Side-chain swaps in a minibinder against a Rhodobium YHS domain protein

The target was the YHS domain protein from Rhodobium: MLIAAMMVAASATVFGGARAEEAFSPFGERVLSDPMTGLALGGYDPVAYFADRKPRVGKREYEIIVNGAVWRFVNRGNMEAFRAAPEVYTPRYGGYGALSVTMGYTVEASPLIWTIHQNRLYFFGSPVNRTVWMKDPEQFVKAGEKKWPAIEKTLVR

The starting minibinder was: MNLSKAEQELFRRVLMPVFEYLAERVPIDENNEPDEANMTPEQLQMLQSAEKLTIELLREEAEDDAA

Predicted complex (target, then binder):
Amino acid sequence: MLIAAMMVAASATVFGGARAEEAFSPFGERVLSDPMTGLALGGYDPVAYFADRKPRVGKREYEIIVNGAVWRFVNRGNMEAFRAAPEVYTPRYGGYGALSVTMGYTVEASPLIWTIHQNRLYFFGSPVNRTVWMKDPEQFVKAGEKKWPAIEKTLVR
Amino acid sequence: MNLSKAEQELFRRVLMPVFEYLAERVPIDENNEPDEANMTPEQLQMLQSAEKLTIELLREEAEDDAA
């Protein structure tokens, strides 16, 4: 283990000129949202991932505010489904990247890089992060569920 | 397998830049997945090593909490 960890550290030394995403760059919100518009998921419909198994851009005429963020939907049916059970459809970890949460950090995620695992919605900051997470989803879920409450407390809204 | 708490934190801090580096450079296929067939051997080794270390750190953390 220690030898393998040192080999990864040597790889990070090769990486050493690039700057990490700042772990201390606060996203101040418990739901990742656009600071100009308040839109969660960039305006993508959170129900559509379950209903249609693909990302779909929501419409302004179908929007509601839940947990301090604006959610848009492709149609009234999806909006009403979300309104009836937001805890079912909201992404885990406020929509922040699911891999980074397991390491104690929040990063911006993309609405195009997603998965549903055990009927919950997860997002990722990159395809690489999703691939890593998918190698052992049960272990990453266990870690993320453990880490998220403390991370959530550091978020303002 | 017997990393201290400080070593665990160090490796978590190292892994963030590694995943960012890979995210910027690894080829992506038409399905928005890493294209392993077109990765360099160095990129593939780095990805596999980072995956393995990350999973191991989560396992070590879980064992420490159970103790």

All the structures and binding effects described here were computed, and none was measured.

In the first step the binder took on M1->W, and its predicted engagement with the target was impaired. The methionine, in the binder's N-terminal loop, had rested against the target's own M1, whereas the tryptophan lay against target I3. Trading one hydrophobic contact for another does not obviously explain the loss, and the starting design remained the parent sequence.

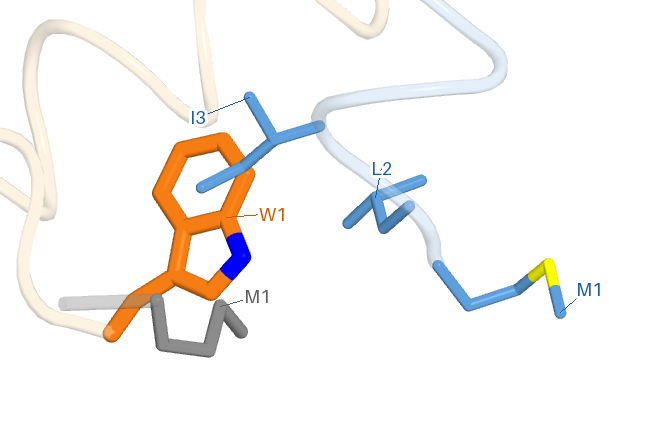
M1->W beside target M1, L2 and I3, with the old side chain in gray, the new one in orange and the target's residues in blue. In every panel, a dashed line is a polar contact in that particular model; a bond that most other predictions lack is treated as absent in the text.

With the parent sequence as the baseline, M1->N left predicted affinity about where it was. The small, polar asparagine only grazed target M1, so the methionine's packing had probably contributed little. The parent kept its methionine.

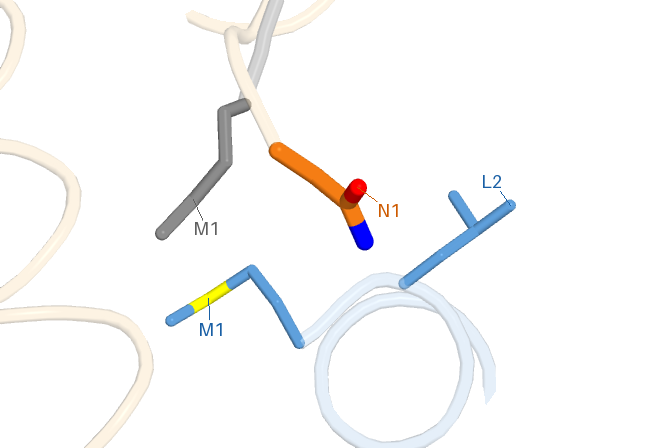
M1->N beside target M1 and L2.

Given P34->W, the model expected greatly diminished binding. The proline, in the loop between the binder's two helices, had nestled against P127, V128 and T131 of a target helix. With tryptophan there, the binder could not be placed reliably. I would infer that the indole was too large for so close an approach. The swap was dropped.

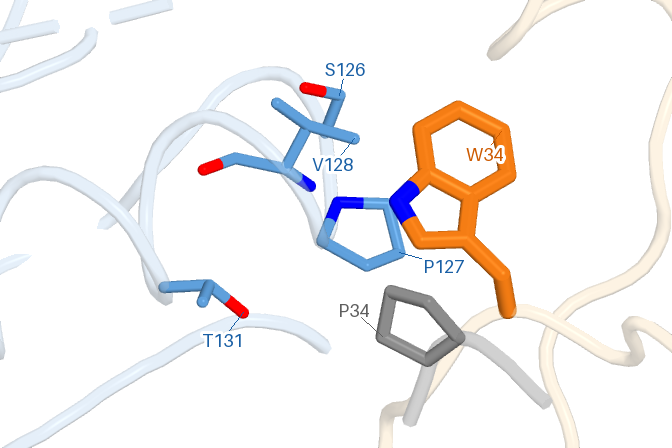
P34->W with target S126, P127, V128 and T131.

What E9->D + L58->Y produced was far weaker predicted binding. E9, in the binder's first helix, had made no consistent contact, while L58, in the second, had sat among target Q139, F140 and A143. The variant had no trustworthy bound arrangement. A larger, more polar tyrosine might have crowded that site, but the two swaps came together and neither could be blamed alone. Both were discarded.

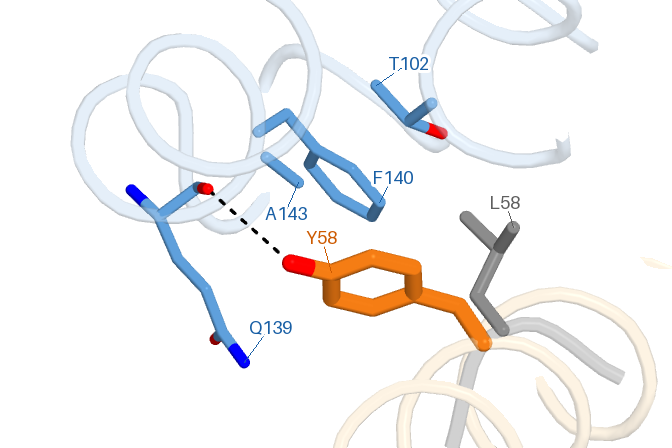
L58->Y with target T102, Q139, F140 and A143.

For V18->I, the model expected binding to fall. This valine in the first helix had just brushed target F15, and the isoleucine found no lasting partner. The binder shifted, and its Y21 lost its packing against target F15. The extra carbon apparently disturbed the seating of the helix without adding useful contact, so valine stayed.

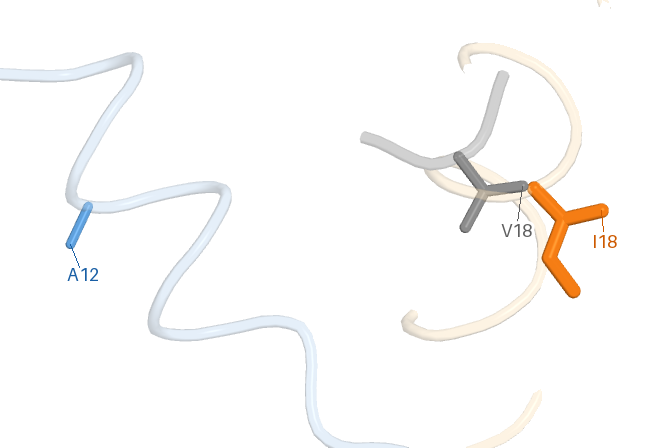
V18->I near target A12.

When the binder took on E51->A, its predicted engagement was greatly enhanced. The glutamate in the second helix had lain against target V132 and K135, and alanine kept both contacts. The binder resettled, bringing its I55 against target D136 while its Y21 left target F15. A glutamate next to a lysine looks attractive, but this one had been making a packing contact, with no salt bridge evident. My reading is that a methyl group suited the tight space by V132 and avoided the cost of partly burying a charge. This design became the parent sequence.

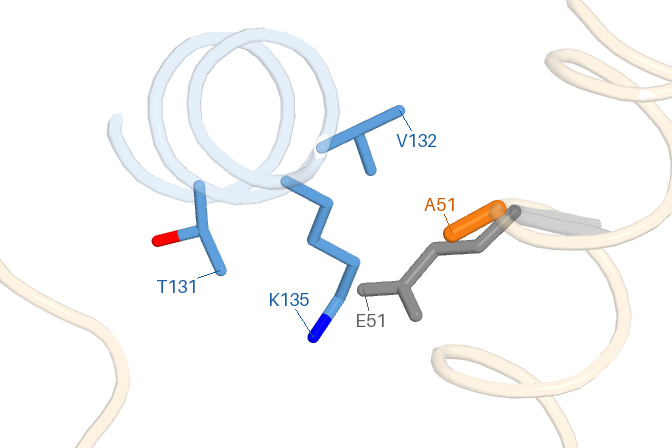
E51->A with target T131, V132 and K135.

Relative to that new parent, N32->L + R59->K raised predicted affinity. In the binder's connecting loop, N32 had made a backbone hydrogen bond to target R130. Leucine preserved it and added hydrophobic contact with target L112. In the second helix, R59 had formed a salt bridge with target D136, whereas lysine lay along Q139 instead. The new leucine contact is an appealing explanation, but neither swap was tried alone, so the credit belongs to the pair. Both were carried forward.

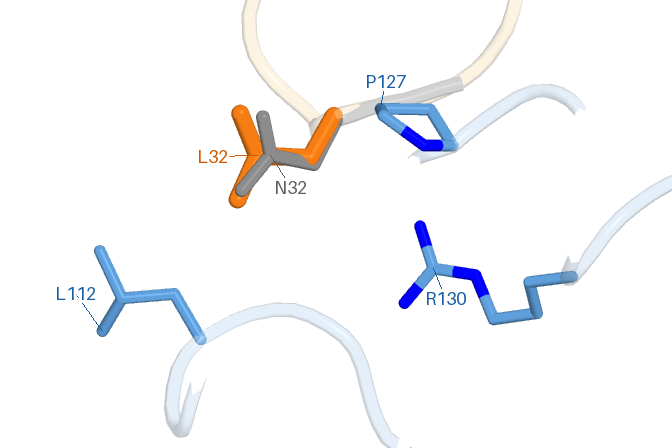
N32->L with target L112, P127 and R130, the old binder superposed on the new pose.

Given E9->D on its own, the model expected sharply diminished binding. In the current parent, binder E9 only skimmed target E21. The shorter aspartate formed a salt bridge with target R53, and the binder moved. That ion pair may have belonged to a poorer overall placement, and aspartate also favors a helix less than glutamate does. The result made E9->D a suspect in the earlier double swap, although the parent had changed since then. Glutamate was retained.

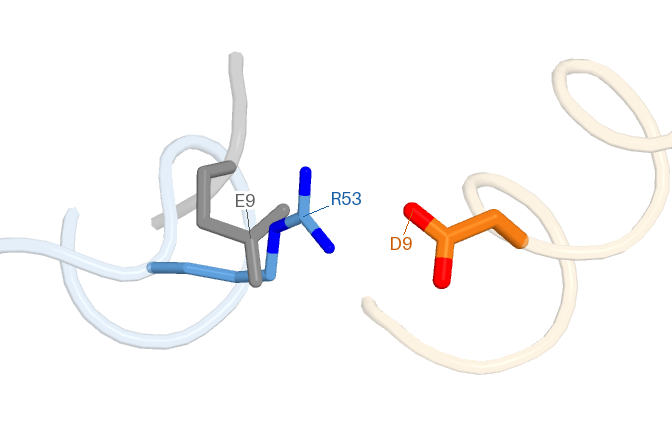
E9->D with target R53, the old binder superposed on the new pose.

What N31->D + S49->T produced was essentially unaltered predicted binding. Binder residue 31, in the loop, made only glancing contact with target R130 as either asparagine or aspartate, so the new charge gained no salt bridge. Residue 49, in the second helix, exchanged a faint contact with target I3 for one with M6. Both seemed peripheral, and the parent sequence stood.

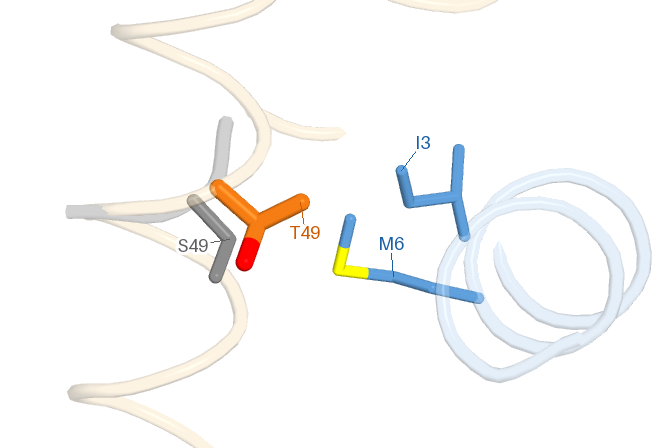
S49->T with target I3 and M6.

For A51->L, the model expected binding to fall steeply. Alanine had fitted against target V132 and K135, but with leucine no dependable complex emerged. Since both glutamate and leucine did much worse than alanine, size seemed to matter here, and being nonpolar was not enough. The second helix probably needed to lie close to the target at this point. Alanine stayed.

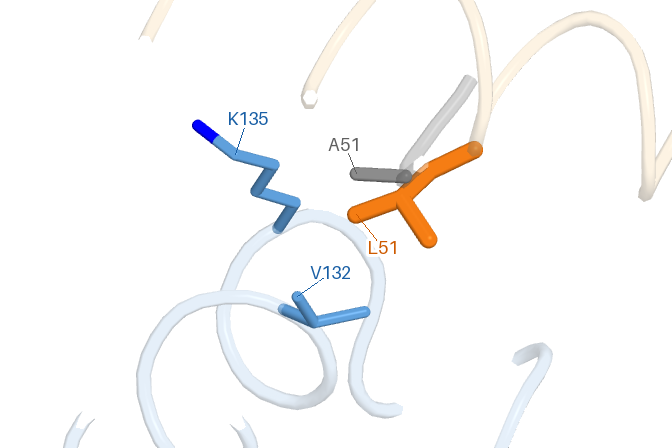
A51->L with target V132 and K135, the variant superposed on the earlier design's pose.

Once the binder took on P17->G, its predicted engagement was enhanced. The proline in the first helix had touched target F15 and A20 in the starting design, but by now it had no regular partner, and neither did the glycine. The gain appeared elsewhere, as binder E61 recovered the salt bridge to target K147 that it had made at the start. Proline lacks the amide hydrogen needed for helical hydrogen bonding, so removing it may have relaxed the helix, though glycine is itself a poor helix former. Any such effect was indirect. This variant became the parent sequence.

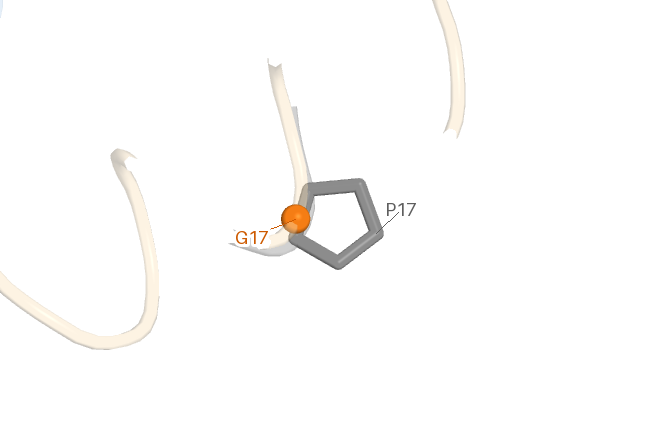
P17->G, with the old binder superposed on the new pose and no target residue near enough to draw.

Against that baseline, F19->L lowered predicted affinity a great deal. The phenylalanine in the first helix had covered a hydrophobic patch made of target L99, V128 and V132. Leucine held none of these contacts, and the binder shifted. Binder R12 lost its hydrogen bond to the backbone of target M103, while binder M16 and A23 came away from target S100 and V128, respectively. The disruption thus ran along much of the helix, and the swap was rejected.

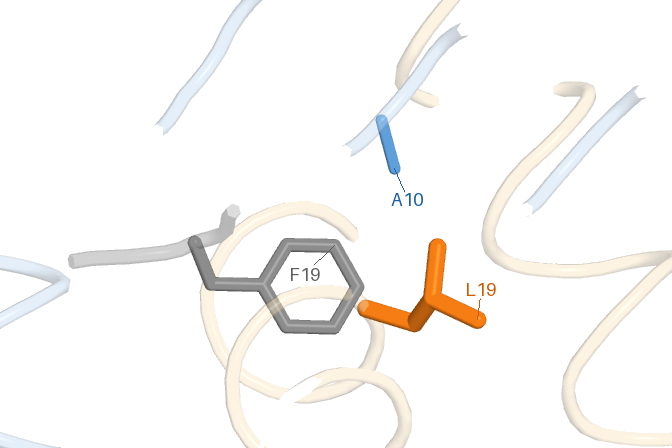
F19->L near target A10, the old binder superposed on the new pose.

Given F19->V, the model expected roughly unaltered binding. Valine stayed over the same patch, lightly touching target L99, V128, N129 and V132. Binder R12 again lost its hydrogen bond, M16 left target S100 and L22 left target V128, but binder L58 gained contact with target M103. An aromatic ring was therefore not essential, and lost volume alone could not explain the leucine result. Side-chain shape may have mattered, but the contacts do not settle why the smaller residue fared better. The parent kept F19.

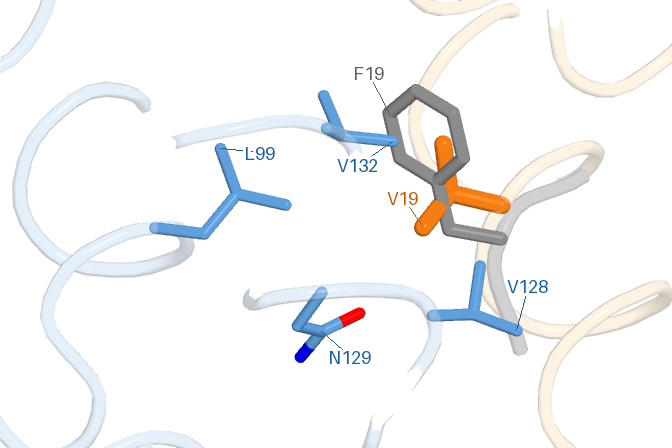
F19->V with target L99, V128, N129 and V132.

What L47->W produced was much weaker predicted binding. The leucine in the second helix had only just reached target V128, T131 and V132, and tryptophan pressed properly against all three. Farther along that helix, however, binder I55 lost target D136 and binder K59 lost target Q139. The large ring probably acted as a wedge, improving local contact while prying the rest of the helix away. It was not kept.

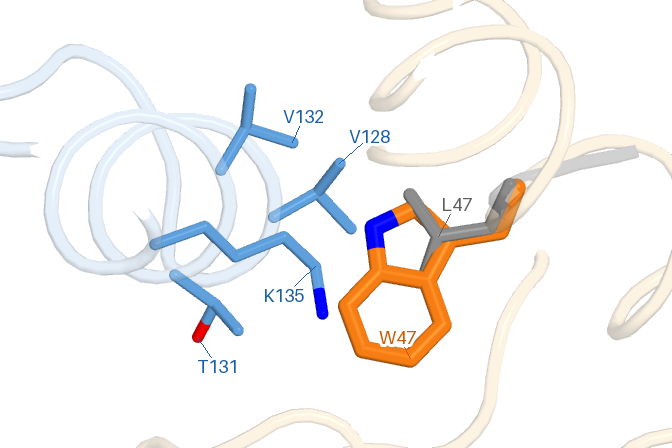
L47->W with target V128, T131, V132 and K135.

For E33->Q, the model expected binding to hold. The glutamate in the binder's loop had been in marginal contact with target P127 and R130, and glutamine added an equally slight contact with T131. The negative charge apparently did little despite the nearby arginine, and the parent was unchanged.

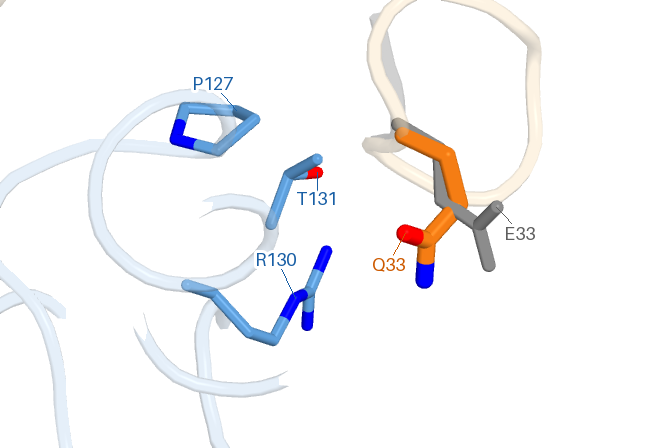
E33->Q with target P127, R130 and T131.

When the binder took on P34->I, its predicted engagement was preserved. Isoleucine rested against the same target residues as proline, namely P127, V128 and T131. Taken with the earlier tryptophan result, this suggested that the site accepted a modest aliphatic side chain and did not depend on proline's rigidity. With nothing gained, proline remained.

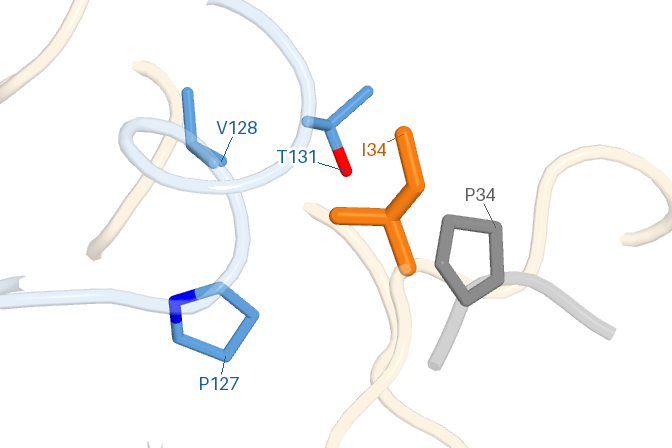
P34->I with target P127, V128 and T131.

The best design overall carried P17->G + N32->L + E51->A + R59->K. It had a confidently modelled interface and was predicted to bind far better than the starting design.

Its sequence was: MNLSKAEQELFRRVLMGVFEYLAERVPIDENLEPDEANMTPEQLQMLQSAAKLTIELLKEEAEDDAA

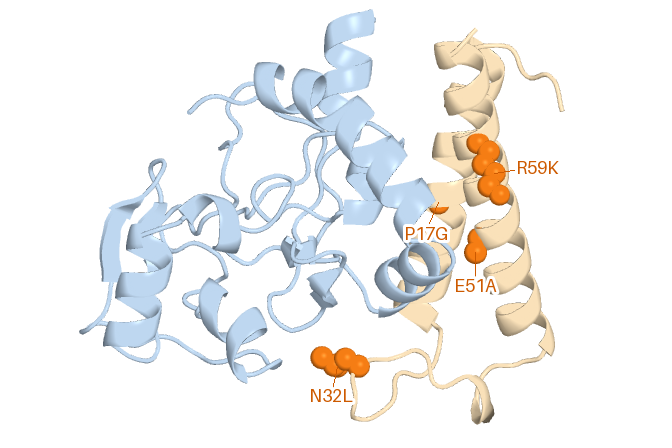
The whole final complex, with the target in pale blue, the binder in pale orange and the side chains that differ from the start as orange spheres.

The predictions favored a binder that laid two helices and their connecting loop closely against a largely hydrophobic face of the target. On the first helix, nonpolar M16, F19, L22 and A23 covered target L99, S100, M103, Y105, V128 and V132, while R12 hydrogen-bonded to the backbone of target M103. Position 19 accepted phenylalanine or valine, and position 17 did better with glycine than proline. In the loop, the model favored compact nonpolar residues, with I28 against target P127, proline or isoleucine at 34, and L32 reaching target L112, the last supported only together with K59.

On the second helix, the clearest predicted preference was for a very small side chain at 51, facing target V132 and K135. Beyond it, binder T54, I55 and L58 gathered around target F140, K59 lay along target Q139, and acidic E61 and D65 paired with target K147 and K146, respectively. The predictions argued against tryptophan at binder positions 1, 34 and 47, leucine at 19 or 51, and even the conservative-looking E9->D and V18->I. A new salt bridge or fuller local packing did not help when the rest of the binder was displaced.